Antibody variants against the G domain of chloroplast IF-2

The site poses a problem of mixed chemistry: leucine, isoleucine and tryptophan side chains lie among glutamates and exposed backbone, so a binder must cover nonpolar surface without stranding polar groups. The target is the tr-type G domain of chloroplastic translation initiation factor IF-2 from Guillardia theta, and the binder is an antibody Fv.

Target sequence: RRAPIVTILGHVDHGKTTLLDKIRQTQIAQKEAGGITQKIAAYKVNVQYKNENRNIVFLDTPGHEAFSNMRSRGINVTDIVILLVAADDGVKPQTIEAINAIKAAKLPIIVAINKIDKDQANIEKVQQELSKYELIPESWGGQTPMIPISASQGTNIDSLLELILLMADIENY

Starting design: VH: QVQLVQSGAEVKKPGASVKVSCKAFGYYWKLYITHWVRQAPGQGLEWVGWIENFLGDTNYAQKFQGRVTMTRDTSISTAYMELSRLRSDDTAVYYCARPGRRAGALDIWGQGTMVTVSS VL: DIQMTQSPSSVSASVGDRVTIACRASESIGKRLNWYQQRPGKAPQLLIYAASKLQSGVPSRFSGSGSGTDFTLTINSLQPEDFATYYCQQLSRGHLTFGGGTKLEIK

A model of the two together, with the target as the first chain:
């Protein structure tokens, strides 16, 4: 069973870089050289899961500019997409672009609702906005896993990693 | 096989509390929500609330707010519903149920736990 | 909360009859409406999800239709095992509600 390959997509300034940095700071991580992707930087992260060590490969995509190129190169190698949406900002144009790309690629998706630590954070409003794009949380009867996090404070980051591995088990890579 | 197994019947006096358990088997339980639904004798189905098994977030029907507490133990794949300050009209069968990944449909139900509240 | 109104509350019918049960939501829920059958002394069982899709193992004589606020469960050619109580159900914005139920009795 191979490590799931995960891509994080989202609007600029919704916290992708901060999330990747937090994961690297809090987990055993090493830069992936040559094995899984040839032209996209990647990090293999070791995570303890159900009393075993599991690996997750995160593709390190530079900014939102790389997103327009991801469909032909990066997203084709991706097993699971994390759609990152800031709880204080909501769905934005690059969020919509990401949603369309994920749907076209028919990839499993986890929504990470970031910046829950901010006073203006409104998780329910973000969920309402996402529902217009058929991303409906399971608590509302939908099929989309949604997890509130704070990348800057490390809140629920371990839970996000566990959720990735749970979904990988269902998909049986 | 996929199933939910609930704790046994309870008889309680008014003012007491009851805690019903619901143990899951055969699926990735932590990825799901556990709903609680009750049915008084001869009556319809009444939603009590849900717990999200992964993080423990809860949402309760307004009627039960302040009297119900839902918890879970992820190490044994078990959800709990505790109802306090019991009254005779809390006499009901209490079900746990799992929503499928389709329209919030409850595709797996526990066998039910009869809770009788009598003086 | 979204209120679900079922009609009729009870119906008497004979084996072989066609029966239709209605469910109305107090606001639009799209197609996110589910139907359950409950036999006496048993837990409810899912029949139809997403308004019209049959759950695995459900006989084709059961069908569902509707969207928005008005939904229908139809049972063609009733069988003896179909005499039970039927519930509609929705889940929106984290709150689940059931209809009041329709008891289907043998005439």

All structures and binding effects here are computed, not measured, and may be mistaken. Binder residues carry H: for the heavy chain or L: for the light chain, and target residues have no prefix. Numbering is sequential along each chain.

1. Entry for H:L31I with L:R32S. Predicted outcome: loss of affinity against the starting design. H:L31 in CDR-H1 rests on target I170, and L:R32 in CDR-L1 grazes I136. The variant has no reliable pose, so the effects of moving a branch point and removing a charge cannot be told apart.

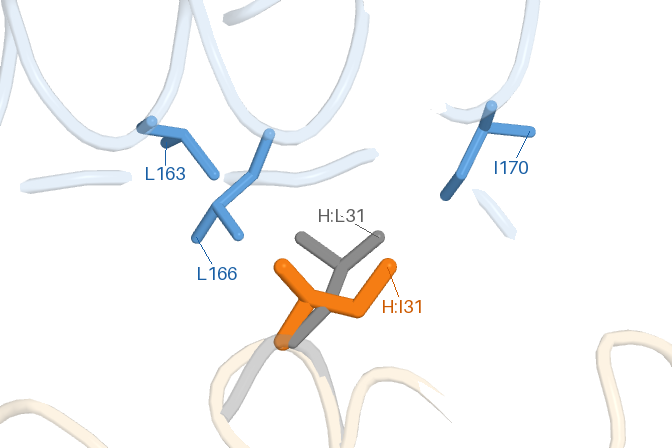
H:L31I near target L163, L166 and I170, with the old side chain gray, the new one orange and target residues blue. These views use one predicted model apiece and draw its polar contacts as dashes; some don't hold up in repeat predictions, and the text doesn't count them.

2. Think of H:F54L as a predicted downgrade to binding. In CDR-H2, H:F54 lies across the helical residues S159, E162, L163 and L166. With leucine, the complex cannot be placed with confidence. In this background, the smaller side chain may cover too little of the helix.

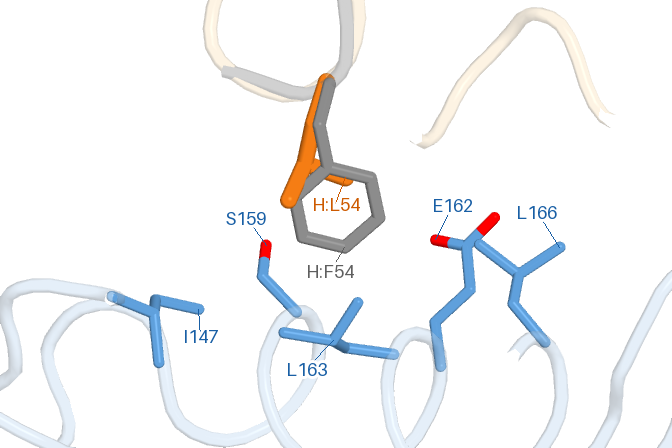
H:F54L with target I147, S159, E162, L163 and L166.

3. For the H:Y28E and H:R101K variant, predicted affinity relative to the running best falls. H:Y28 in CDR-H1 contacts D169 and I170, while H:R101 in CDR-H3 makes a salt bridge with E138 and a backbone hydrogen bond to Q143. The new contacts are uncertain. A glutamate might be repelled by D169, but either change could be responsible.

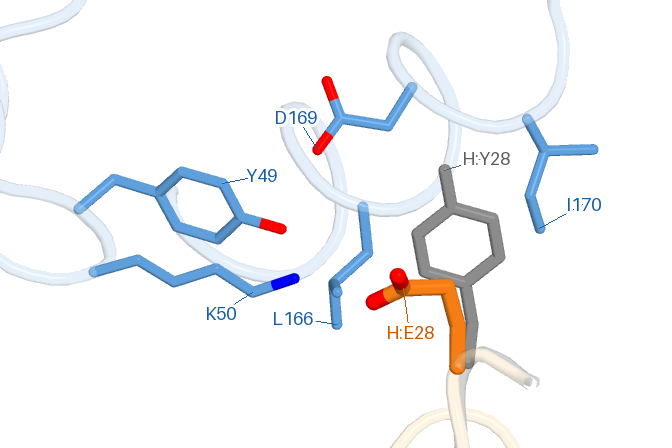
H:Y28E with target Y49, K50, D169 and I170.

4. H:R101K with L:R93G is predicted to weaken binding to the target. The changes replace the arginine paired with E138 and the CDR-L3 arginine lying against W140, and no dependable pose emerges. Lysine keeps the charge but has fewer hydrogen-bond donors, while glycine removes a side chain and may loosen its loop.

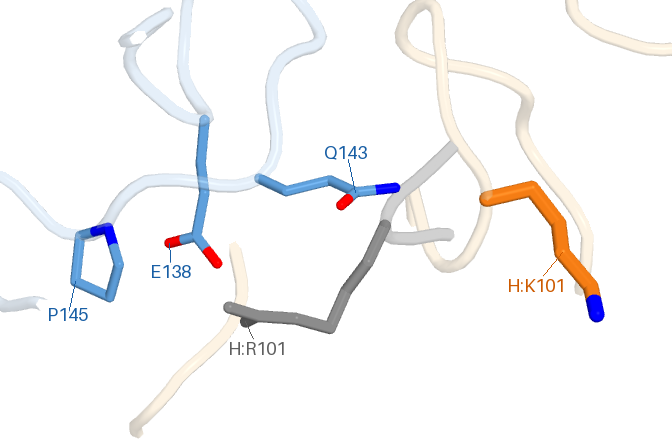
H:R101K with target E138, Q143 and P145.

5. Entry for L:R32H with L:G94R. Predicted outcome: loss of affinity. The original contacts are slight, L:R32 with I136 and L:G94 in CDR-L3 with S139 and W140. They do not explain the loss, and the variant's placement is unresolved. The starting design remains the running best.

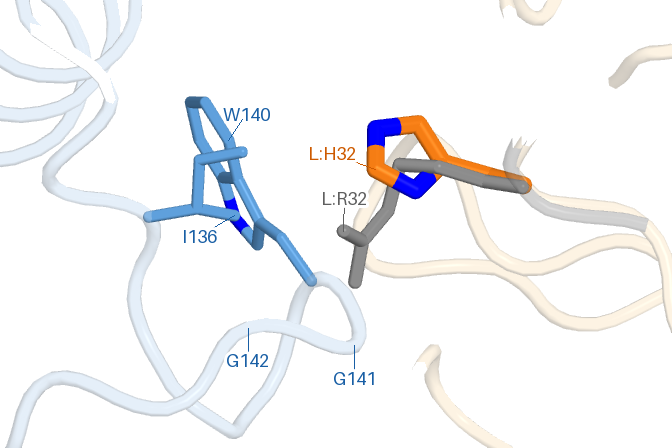
L:R32H with target I136, W140, G141 and G142.

6. Think of H:F54L with H:P99L as a large upgrade to predicted binding. The pose shifts, and H:L54 meets I147 and N156 in place of the helix. H:L99 in CDR-H3 brushes E138 and S139, where proline has no steady contact. H:Y28 leaves I170 for Y49 and K50, hydrogen bonding to the K50 backbone, while H:L31 loses I170 and H:I33 loses E138. Only H:P99L separates this from variant 2, so releasing proline's backbone constraint may permit a pose that suits H:L54. Both changes are carried forward.

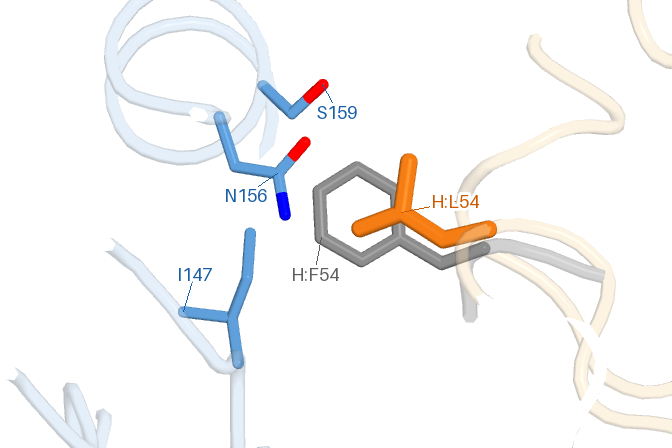
H:F54L with target I147, N156 and S159.

7. For the H:Y28Q and H:N53P variant, computed affinity rises. H:Q28 only skims K50 and L166, giving up the tyrosine's packing and hydrogen bond. Neither H:N53 nor H:P53 in CDR-H2 holds a target contact. In the shifted pose, H:L31 trades E162 for L166 and I170, H:K30 trades a hydrogen bond to S159 for packing against E162, and H:Y32 leaves L166. Proline may stiffen its loop, but neither change is isolated. Both join the running best.

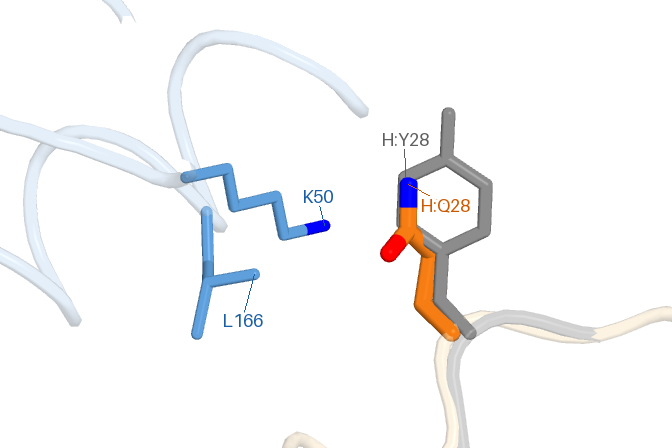
H:Y28Q with target K50 and L166.

8. H:L54N with L:R32I greatly weakens modelled binding. H:L54, now against E162 and L163, gives way to an asparagine that touches N156 and hydrogen bonds to S159. L:R32 at this stage hydrogen bonds to the backbone of W140 and G141, whereas isoleucine merely rests on G141. The pose moves and H:K30 loses its salt bridge with E162. The new hydrogen bond apparently cannot repay these losses.

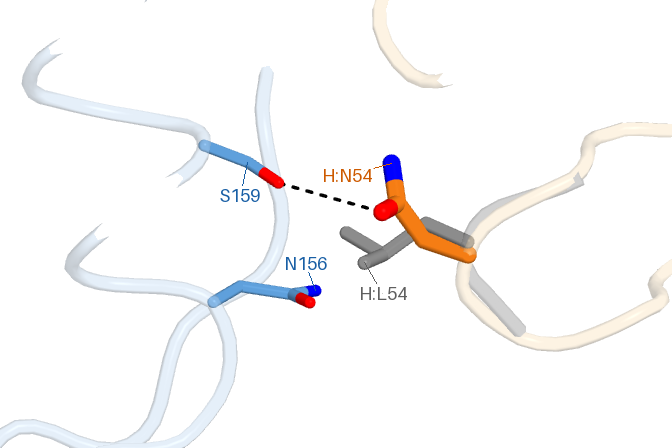
H:L54N with target N156 and S159.

9. Entry for L:R32V with L:L91Q. Predicted outcome: a large loss of affinity. Valine loses the arginine's hydrogen bonds and keeps no steady contact. In CDR-L3, L:L91 covers W140 and G141, while glutamine retains W140 and hydrogen bonds to its backbone. L:R93 also gains contact with Q128. The cost may lie in the missing arginine, in burying a polar amide, or in both.

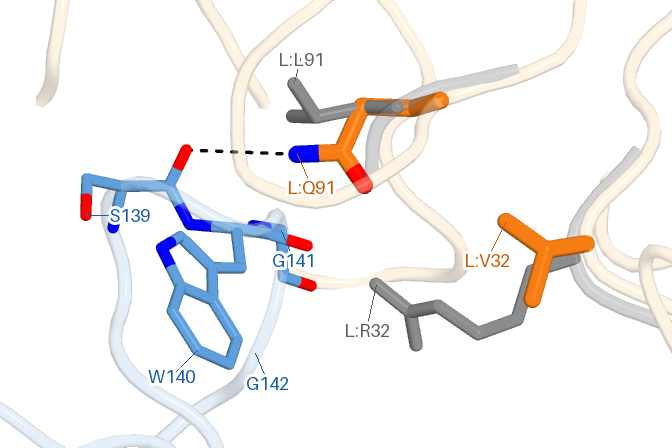
L:L91Q and L:R32V with target S139, W140, G141 and G142.

10. Think of H:R101Y with L:R93S as a severe downgrade to expected binding. Tyrosine cannot reproduce the salt bridge with E138, and serine offers W140 much less surface than arginine. Either could matter, though the variant gives no trustworthy pose in which to check.

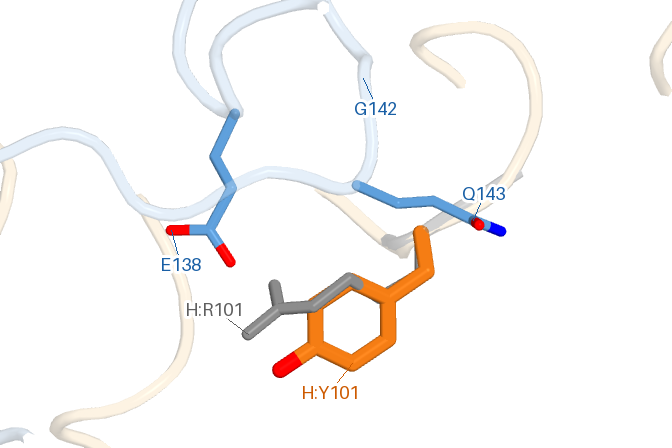
H:R101Y with target E138, G142 and Q143.

11. For the H:W29F variant, predicted affinity rises. Neither aromatic side chain holds a target contact, so the effect is probably indirect, perhaps through the shape of CDR-H1. As the pose shifts, H:L31 leaves I170 and settles against S159, E162 and L163. H:K30 loses its packing with E162, and H:L54 with L163. This becomes the running best.

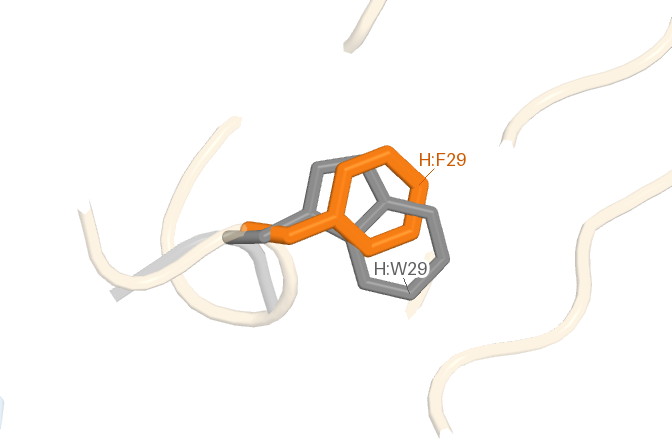
H:W29F, with no target residue close enough to be drawn.

12. H:K30L sharply weakens predicted binding. The CDR-H1 lysine only brushes S159 and E162, whereas leucine sits against L166. The binder shifts, bringing H:L54 to E162 and H:L55 to I147, but H:L31 abandons S159, E162 and L163 for I170. That displacement, or the loss of positive charge near E162, may outweigh the added nonpolar contact.

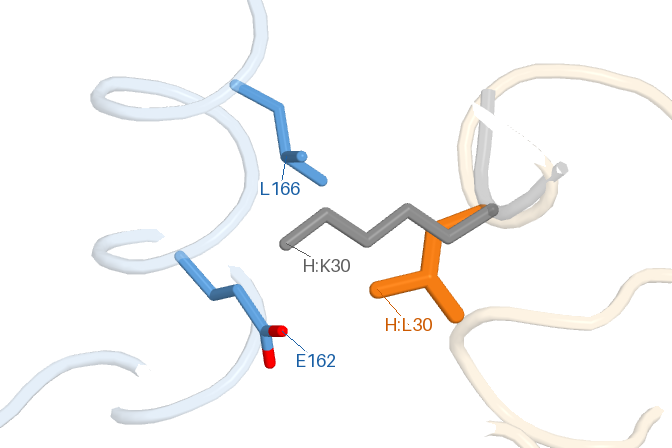
H:K30L with target E162 and L166.

13. Entry for H:L54F. Predicted outcome: a large loss of affinity. Leucine contacts I147, N156 and S159, while the restored ring spans S159, E162, L163 and L166. H:R101 regains its backbone hydrogen bond to Q143 and L:R93 its packing with W140, yet H:L31 again moves to I170. The ring seems to compete with H:L31 for the same stretch of helix. The preference is the reverse of that in variant 2, so it appears to depend on the surrounding loops.

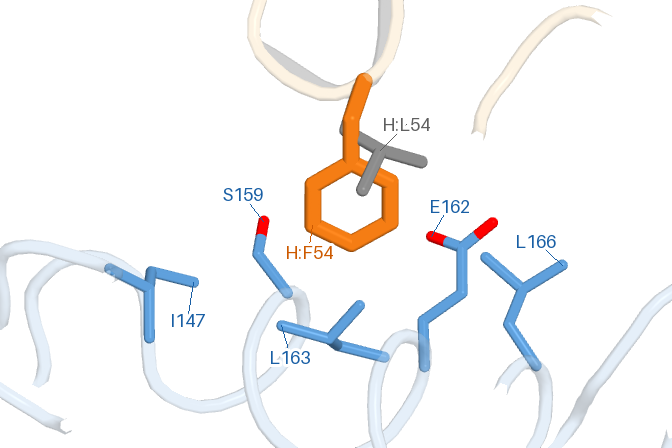
H:L54F with target I147, S159, E162, L163 and L166.

14. Think of H:R101M as a major downgrade to computed binding. In the running best, arginine pairs with E138 and lies against I170. Methionine is long and flexible but uncharged, and it yields no reliable pose. Because this change stands alone, it is the clearest sign that the charged group matters here.

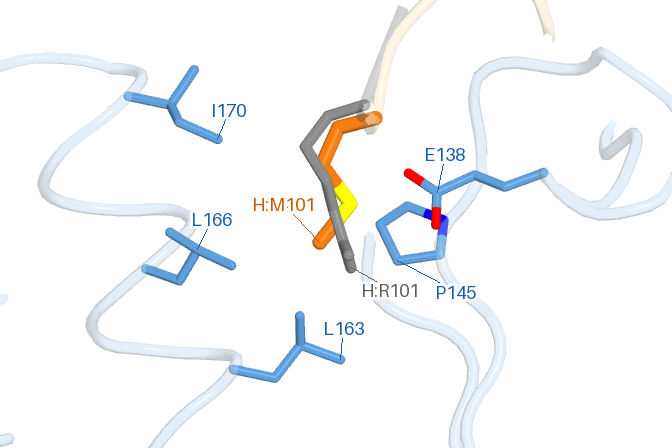
H:R101M with target E138, P145, L166 and I170.

15. For the H:R101K and H:R102E variant, predicted affinity falls steeply. Lysine keeps the E138 salt bridge and gains a backbone hydrogen bond to Q143, but loses I170. Next to it, H:R102 grazes Q143 and I170, and its replacement grazes G141 and Q143. The pose shifts, with H:L31 once more sliding to I170. Keeping the salt bridge is evidently not enough, although the neighbouring charge reversal prevents a verdict on lysine alone.

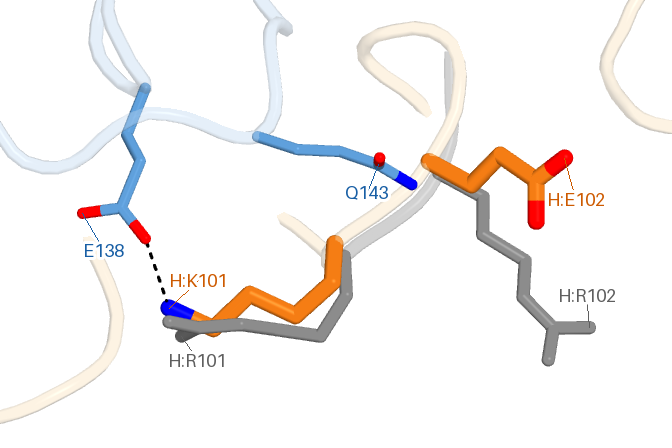
H:R101K and H:R102E with target E138 and Q143.

16. H:L54Y with L:R93I is expected to weaken binding greatly. Tyrosine keeps I147 and S159 but exchanges N156 for P148. The backbone-to-backbone hydrogen bond between L:R93 and W140 gives way to a glancing contact, and H:Y32 loses L166. The bulky ring may fit poorly, or the β-branched isoleucine may distort CDR-L3.

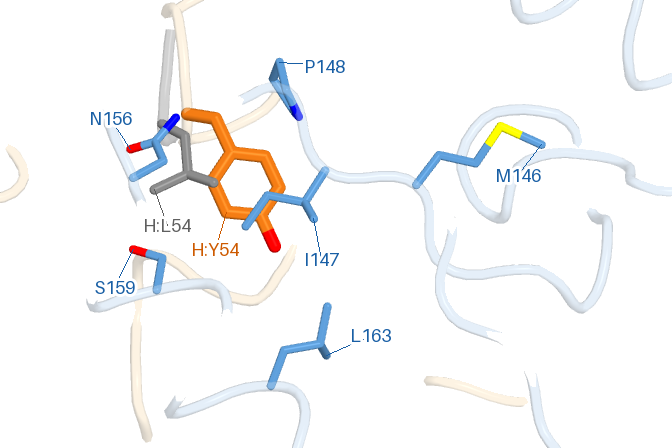
H:L54Y with target I147, P148, N156 and S159.

The overall best is variant 11, which carries H:Y28Q, H:W29F, H:N53P, H:F54L and H:P99L with an unchanged light chain. It is predicted to bind far better than the start, and its interface is modelled with confidence.

Final design: VH: QVQLVQSGAEVKKPGASVKVSCKAFGYQFKLYITHWVRQAPGQGLEWVGWIEPLLGDTNYAQKFQGRVTMTRDTSISTAYMELSRLRSDDTAVYYCARLGRRAGALDIWGQGTMVTVSS VL: DIQMTQSPSSVSASVGDRVTIACRASESIGKRLNWYQQRPGKAPQLLIYAASKLQSGVPSRFSGSGSGTDFTLTINSLQPEDFATYYCQQLSRGHLTFGGGTKLEIK

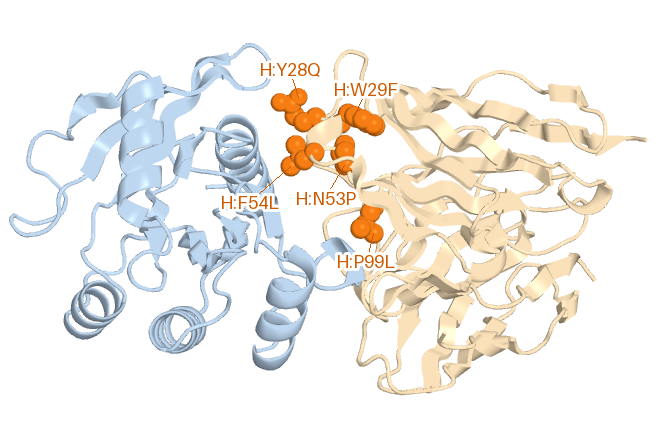
The final complex, with the target pale blue, the binder pale orange and side chains that differ from the start as orange spheres.

The predictions favor leucines on the target's helix and adjoining strand: H:L31 against S159, E162, L163 and L166, H:L54 against I147, N156 and S159, and H:L55 against P148. H:Y32 on L166 and H:Q28 on Y49 extend this patch. Around E138 to G141, they favor arginine at H:101 for the salt bridge, H:I33 and H:W50 over S139, nonpolar L:L91 over S139 to G141, and the L:R93 backbone bonded to W140. Residues with little or no contact also count, notably H:F29 and H:L99, probably by setting the pose.

Once those loops are in place, the predictions argue against phenylalanine at H:54, leucine in place of H:K30, and uncharged methionine at H:101. Tyrosine or asparagine at H:54, glutamate at H:102, and replacements of L:R32, L:L91 or L:R93 also look unfavorable, though that evidence comes only from paired changes.